# Substitutions in a minibinder against an L1 RRM domain-containing protein

The site on this L1 transposable element RRM domain-containing protein poses a problem of mixed chemistry. Exposed aromatic and aliphatic side chains lie among acids and bases, spread over helices, strands and loops. A binder has to cover nonpolar surface while accommodating the charges beside it.

Target sequence: MLTYIRRRLDEHSELVNKVLENIKKNQSEVKNTIREMRNSLEGLNSRVEDTEEHISALDERLEEITQAEQKKEKRIRYNENSLKELWDNITHANICIIGVSEGEERDKGAENLFEEIIYENFPNLRKEIDIQVQEAQRAPNKINPKRPTPRHIIIKLSKIKDKERILKAARERPQVTYKGKPIRLSADFSAKTVQARREWHDIFKVLKGKNLQPRICYPSRLSFRMEGEIKSFSDKQKLKEFITKKPVL

Starting 94-residue minibinder: SFEEEYTYEIYIYEEAADEAYEKFKKTGDLEFLKEDIKYLRALQDFMLSNESARKLFIALYFLKQAGDEELLEEGKEIFREYTSDSDIEVLANQ

Computed backbone of the complex, before any changes:
Amino acid sequence: MLTYIRRRLDEHSELVNKVLENIKKNQSEVKNTIREMRNSLEGLNSRVEDTEEHISALDERLEEITQAEQKKEKRIRYNENSLKELWDNITHANICIIGVSEGEERDKGAENLFEEIIYENFPNLRKEIDIQVQEAQRAPNKINPKRPTPRHIIIKLSKIKDKERILKAARERPQVTYKGKPIRLSADFSAKTVQARREWHDIFKVLKGKNLQPRICYPSRLSFRMEGEIKSFSDKQKLKEFITKKPVL
Amino acid sequence: SFEEEYTYEIYIYEEAADEAYEKFKKTGDLEFLKEDIKYLRALQDFMLSNESARKLFIALYFLKQAGDEELLEEGKEIFREYTSDSDIEVLANQ
């Protein structure tokens, strides 16, 4: 009896020691894992601090770039405004002649052609003032053989007052002519046309997307093909009203 | 009429030139002036507006200040096709 009990106690003691060794081993592994996690966290914190410093440096560089761009933009805008004033001073005495056939100026030049226009349309004005022409020429210089309309003639006058008088006289006539054919005198050869074309742009894109073959025509007309007919409008609001009444559009 | 047959092309190139010019104004990048002049060259069969001629005049000044002699001469060729030699001489005196 006593020998059996002692053997059983020794067997339980060995089992308890094995369990304690396993627990001790597991505690050591957990302790090592915690140490590795702590080291990893410290490394992560260091990388976050480094990243924050890099972000701060990038913010400083971005501010420097932004300031340099703003300074450049201001300088360009200032110079542009000064150059606009210079351009306006150069061109303020110009008259544009529209609709004179190519080659009419060949024999006597564009200056003489302008004098003939003044004689034909404004004989009283010709008697009252001595119109001085600085330059007279076709624009552009190069003839495009495919162009169906005559190039404009640019007349640079010495005096702005003479320009103003001529254009006033032209507005007071129902029609200005050269050798009996209709022509036009204008202060600027296309500013209103360019502005009108830009104002039509949004509507043009819509009509192009609907395959209506839109065209923006001189002087400021939008046309397109609808139901086998060419529709044409010179007023943006009237076209908007037409589109509203046509649900297919 | 002549303008009726080519109005879409005129509009497209004028708009593209204006966009390139505006990008130059915003950035100061001369590549946008190169684009601007490319579109204006496509228009050389048509008359430039006074506004487009003014913008080209201004662009030539900036090309002169930048010392881009090749692009400056290209722009002057276009400018001569649509305006007078006296206007080019004003640019040269700036």

Nothing here is measured: the structures are predicted, and each change in binding reflects a model's assessment of that variant's interface.

Initially, the binder's third helix lies against target L83, L86 and W87, its first helix reaches target E80, R197 and F204, and its fourth meets the target loop around P140. Each variant is built on the baseline, the best design so far, and compared with it.

## Y21->E/R54->K

This pair is computed to be strongly unfavorable. In the baseline, binder Y21 rests against target E80 and hydrogen-bonds to it, while binder R54 lies along target K84 and W87 and forms a salt bridge with D88. The variant has no reliable modelled placement, so its new contacts are unknown. Replacing a ring with an acid beside target E80 could cause repulsion, but the lysine's share cannot be separated.

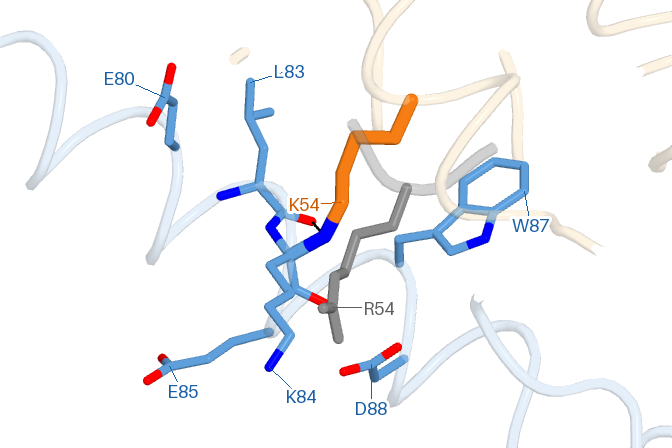
R54->K near target K84, W87 and D88, with the old side chain gray, the new one orange and target residues blue. In every panel, a dashed line is a polar contact in that particular model; the text follows the consensus of the predictions, so the two can differ.

## F46->I/R54->M

The computed effect is strongly favorable, and both substitutions enter the baseline. Binder M54 gives up the salt bridge to target D88 but stays against K84 and W87. Methionine plausibly suits this spot because it can cover the indole and the lysine's hydrocarbon stem without bringing a charge. Binder position 46 only grazes target R147, before and after. Elsewhere, binder E3 and E81 gain salt bridges to target R184 and K142, so the improvement may extend beyond either substituted position.

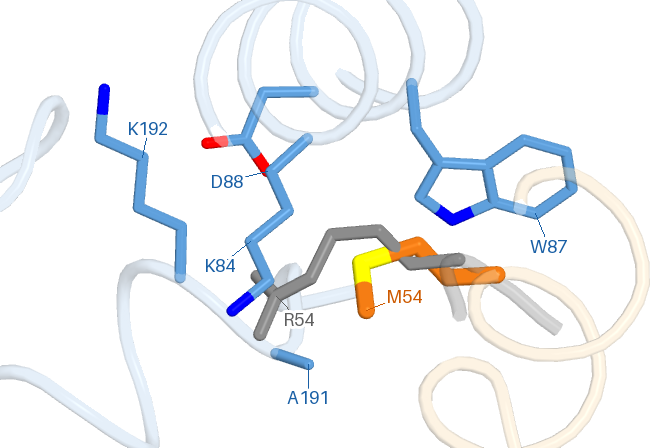
R54->M with target K84, W87 and D88.

## N50->M/F57->V/I58->Q

Together these are computed to be very unfavorable, and the model cannot place the binder with confidence. All three alter the third helix. Binder N50 hydrogen-bonds to target W87 in the baseline, F57 covers target L83, L86 and W87, and I58 touches target E80, L83 and K84. Losing a polar partner, shrinking a ring and putting an amide against nonpolar surface are each plausible costs.

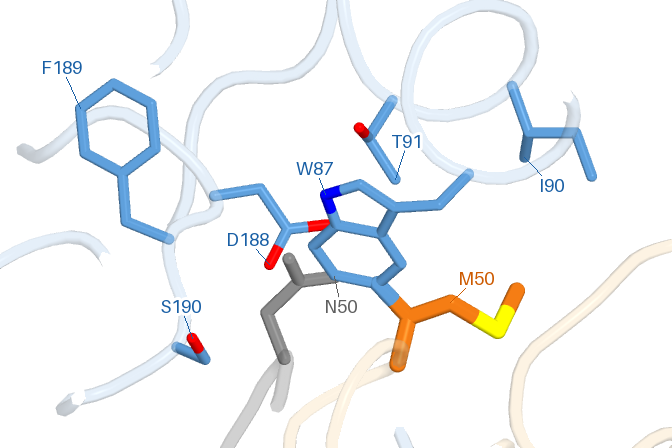
N50->M with target W87, T91, D188 and F189.

## F57->V/F62->H/Y82->R

This variant is also computed to be unfavorable by a wide margin. Binder V57 only brushes target W87, where phenylalanine spans three hydrophobic residues. Binder H62 trades contact with target I76 and N79 for a hydrogen bond to E80. Binder R82 leaves target P140 for W87, a backbone hydrogen bond with N94 and a salt bridge with D188, and the binder settles in a different position. The new polar contacts apparently fail to replace the lost aromatic coverage. Both variants containing V57 fare badly, though neither isolates it.

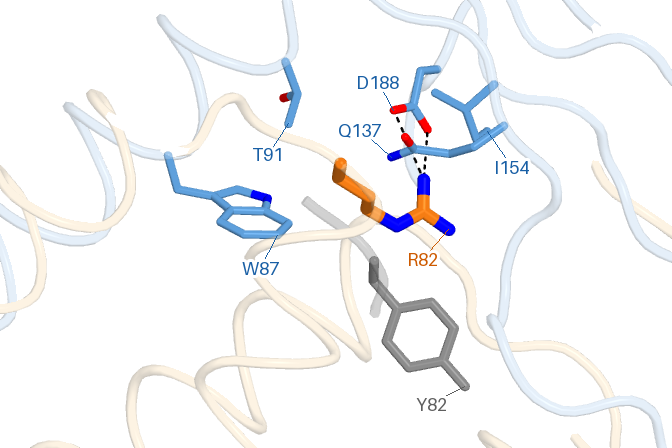
Y82->R with target W87, T91 and D188, the old binder overlaid on the new pose.

## E4->D/Y61->K

The result is computed to be unfavorable. Binder E4 forms a salt bridge with target R147 and a hydrogen bond with T149, whereas the shorter aspartate pairs with target R215. Nearby, binder F2 loses target I98, G99 and P182, suggesting a rearranged N-terminus. Binder K61 still touches target L83, but a flexible, charged chain probably covers leucine less well than a ring does.

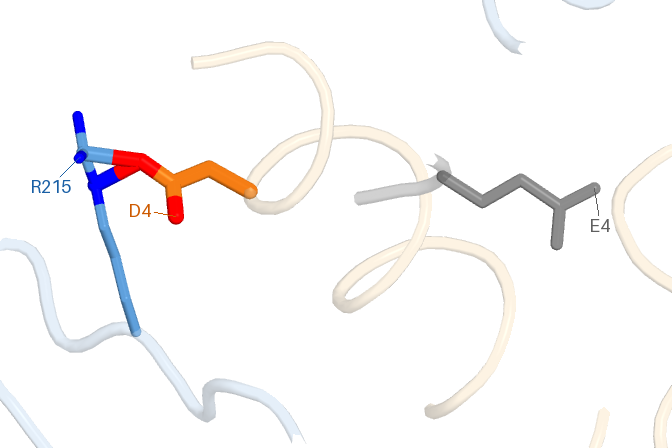
E4->D with target R215, the old binder overlaid on the new pose.

## E4->R/Y82->F

These substitutions are computed to be unfavorable. Binder R4 makes no persistent contact, as might be expected when a base replaces the partner of target R147. Binder F82 moves from target P140 to W87, with a backbone hydrogen bond to N94. Arginine at 82 makes the same move, so a ring alone may not be enough to keep this residue by the proline.

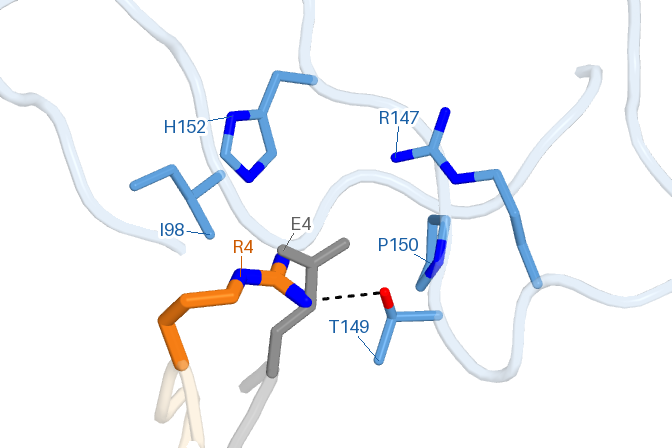
E4->R with target R147, T149 and H152.

## E3->F/Y61->R

Here too the change is computed to be unfavorable. Binder F3 forfeits the salt bridge to target R184 and finds no lasting replacement, while R61 remains against target L83. The binder repositions, separating its F2 from target P182 and I183 and its E4 from target R147. Added hydrophobic bulk seems of little use where it has nothing to cover.

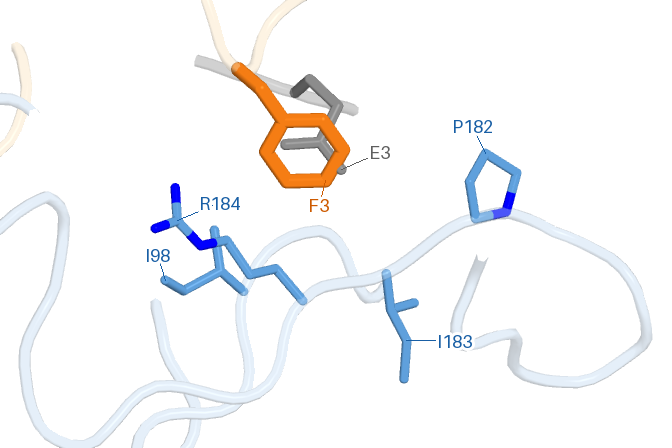
E3->F with target P182, I183 and R184, the old binder overlaid on the new pose.

## K25->Y/M54->E

The pair is computed to be highly unfavorable. Binder Y25 keeps contact with target I76 and hydrogen-bonds to R77, but cannot supply lysine's salt bridge to E80. Binder E54 retains target W87, loses K84 and puts a negative charge near D88. Both changes therefore appear to worsen the charge match with acids on the same target helix.

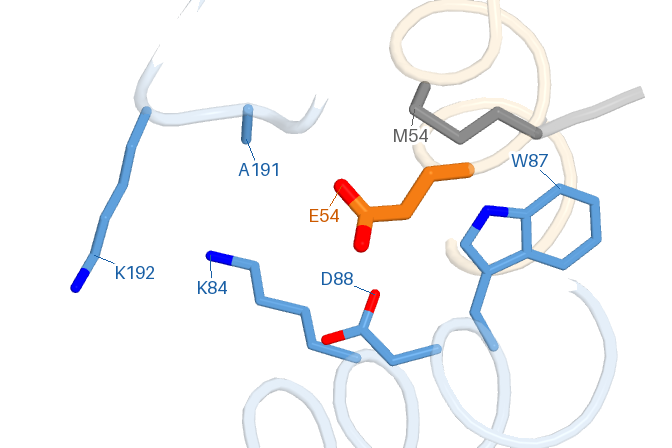
M54->E with target K84, W87 and D88.

## E3->Q/K26->L/D87->E

This combination is computed to be unfavorable. Binder Q3, similar in size to glutamate but neutral, loses target R184, which suggests that charge holds this contact. Binder position 26 stays marginal, grazing target E69 instead of E73. The longer binder E87 keeps target I90 and the salt bridge to K156 and adds W87, but brings its carboxylate near target E135. The binder also moves, again losing several N-terminal contacts.

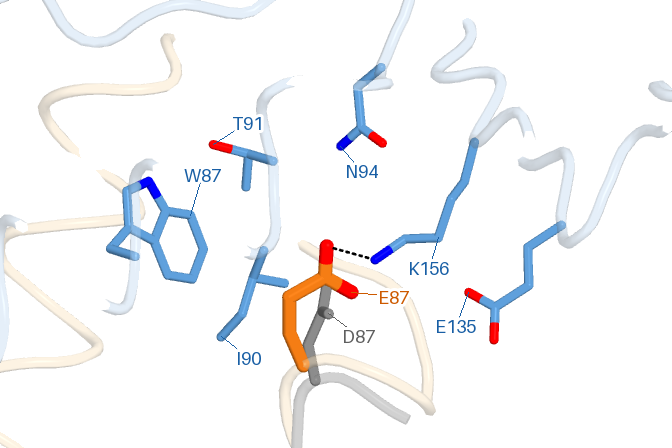
D87->E with target W87, I90, E135 and K156.

## E4->I/M54->Q/S84->Y

The net effect is computed to be unfavorable. Binder I4 abandons target R147 and T149 and only skims F189. Binder Q54 keeps target W87 but loses K84. Binder Y84 exchanges serine's hydrogen bond to target E135 for broad contact with E135, Q137, I154 and K156, plus a hydrogen bond to the I154 backbone. Any benefit from that tyrosine may be masked by its companions.

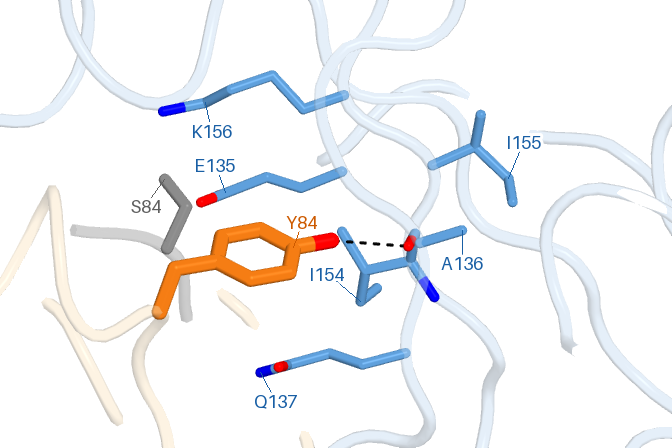
S84->Y with target E135, Q137, I154 and K156.

## I12->E/Y21->F/T83->H

These three are computed to be favorable and are carried forward. Binder F21 stays against target E80 without the hydroxyl, so that hydrogen bond appears dispensable. Binder H83 makes a backbone hydrogen bond with target N141, where threonine only grazes Q137. Position 12 has no consistent contact in either form. Along the first helix, binder D18 and E22 gain salt bridges to target R198 and R77, while binder S84 loses its bond to target E135. No single substitution can be credited.

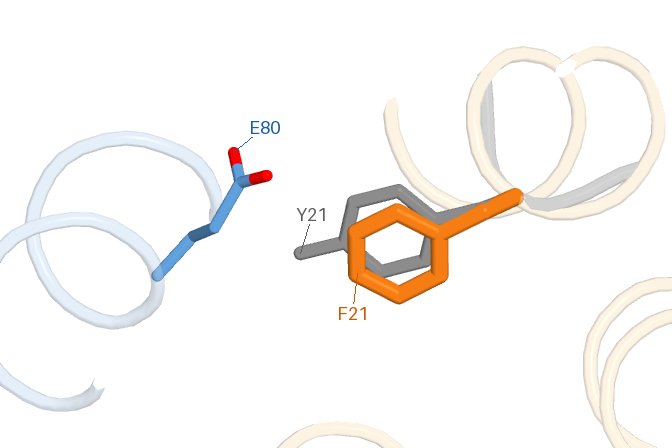
Y21->F with target E80, the old binder overlaid on the new pose.

## Y8->H/K25->M/E51->V

Against the new baseline, this set is computed to be unfavorable. Binder H8 loses tyrosine's contact with target K208. Binder M25 keeps target I76 and R77 and removes a positive charge from beside R77, but sacrifices the salt bridge to E80. Binder V51 likewise keeps target V194 and loses its salt bridge to R198. Retaining the nonpolar contacts does not seem to be enough.

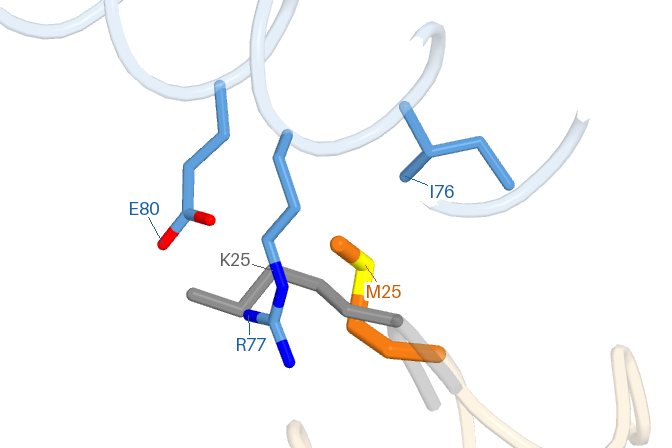
K25->M with target I76, R77 and E80.

## K25->L/Y61->L

The leucine pair is computed to be severely unfavorable, with no dependable placement on the target. It removes the charge that binder K25 offers target E80 and the ring that binder Y61 lays against target L83. The new contacts are unknown, but the outcome agrees with every other replacement at these positions, and suggests that hydrophobicity alone is insufficient.

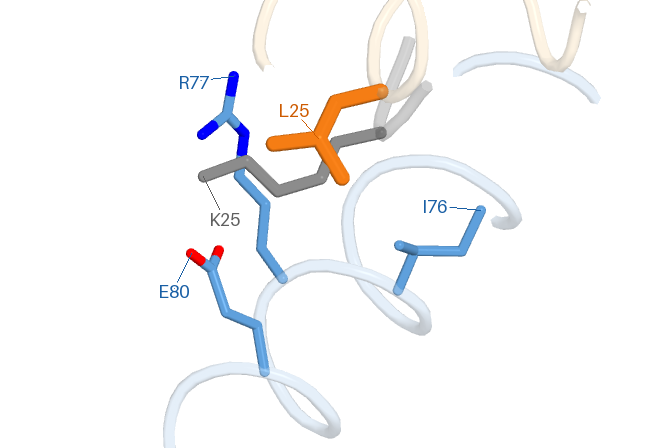
K25->L with target I76, R77 and E80.

## Y11->W/N50->R

This exchange is computed to be unfavorable. Binder W11 keeps target H201 and F204 and adds I216. Binder R50 remains against target D188 but forms no salt bridge, and asparagine's hydrogen bonds to W87 and D188 disappear. Since methionine at 50 also belongs to a poorer variant, the short amide may fit best here. The loss of binder E4's salt bridge to target R147 could contribute as well.

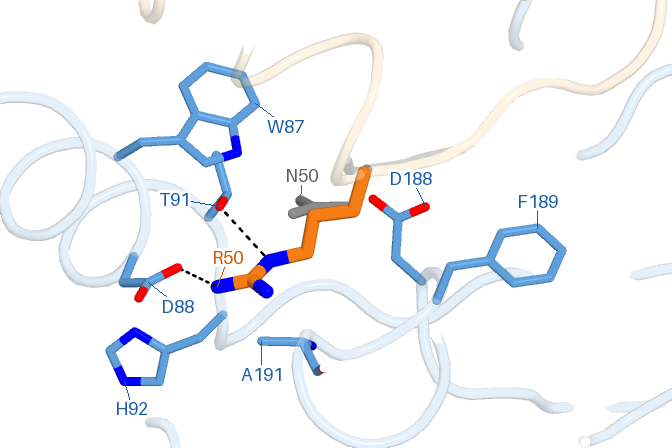
Y11->W/N50->R, showing position 50 with target W87, D88 and D188.

## Q44->L/A53->L

These substitutions are computed to be favorable and join the baseline. Binder A53 touches only target W87, while leucine reaches both W87 and F189, plausibly filling space between the rings. Binder position 44, previously without a stable contact, gains a backbone hydrogen bond with target R147. That bond does not use the leucine side chain and may reflect local repositioning. Binder E4 also gains a hydrogen bond to target S190, though binder D18 loses its salt bridge to target R198.

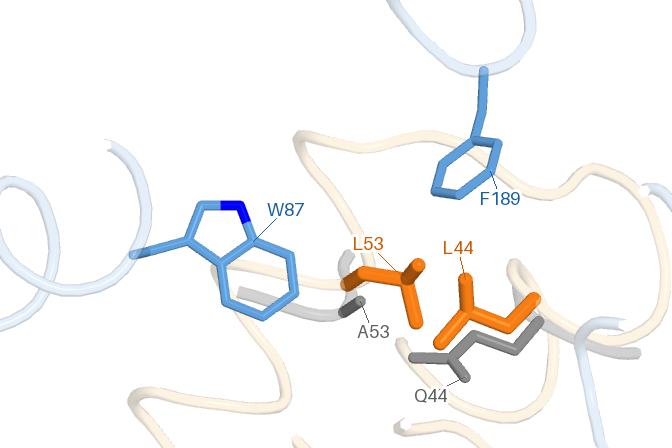
Q44->L/A53->L with target W87 and F189.

## Y8->H/Y82->T

The computed outcome is strongly unfavorable. Binder H8 again fails to hold target K208, and the small T82 only brushes target A139 and P140. The binder changes position, and its F2 loses target I98, G99 and I183. These two tyrosines may help brace separate parts of the interface.

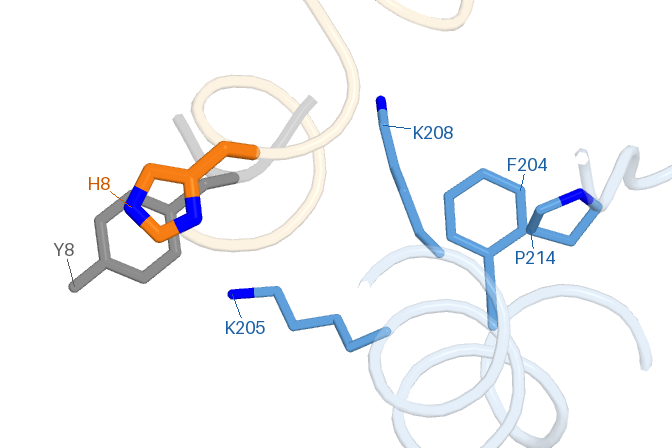
Y8->H with target F204, K205 and K208.

## The resulting design

The best design carries I12->E/Y21->F/Q44->L/F46->I/A53->L/R54->M/T83->H. Its interface is confidently modelled, and its predicted binding is far better than that of the starting design.

Final sequence: SFEEEYTYEIYEYEEAADEAFEKFKKTGDLEFLKEDIKYLRALLDIMLSNESLMKLFIALYFLKQAGDEELLEEGKEIFREYHSDSDIEVLANQ

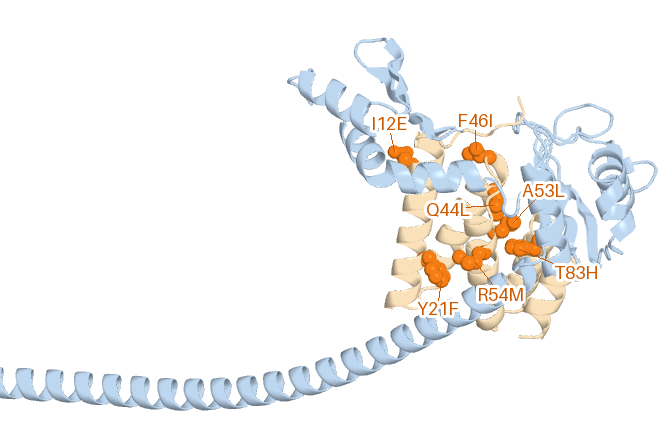
The whole final complex, target pale blue and binder pale orange, with side chains that differ from the start as orange spheres.

## What the target wants

Because every variant combines substitutions, preferences at individual positions remain inferences. The predictions favor a nonpolar center over target L83, L86, W87, I90 and F189, supplied by binder L53, M54, F57, I58 and Y61, with the small amide of N50 hydrogen-bonding to target W87. They also favor rings at binder 2, 8, 21, 62 and 82, facing target I98, K208, E80, I76 and P140 respectively.

Around that center, the predictions favor matched charges: binder E3 with target R184, E4 with R147, K25 with E80, and D87 with K156. They disfavor neutralizing the first three, shrinking the rings at 8, 57, 61 or 82, and bringing binder acids close to target E80, D88 or E135. Added bulk fares best where it has nonpolar surface to cover and the existing contacts nearby survive.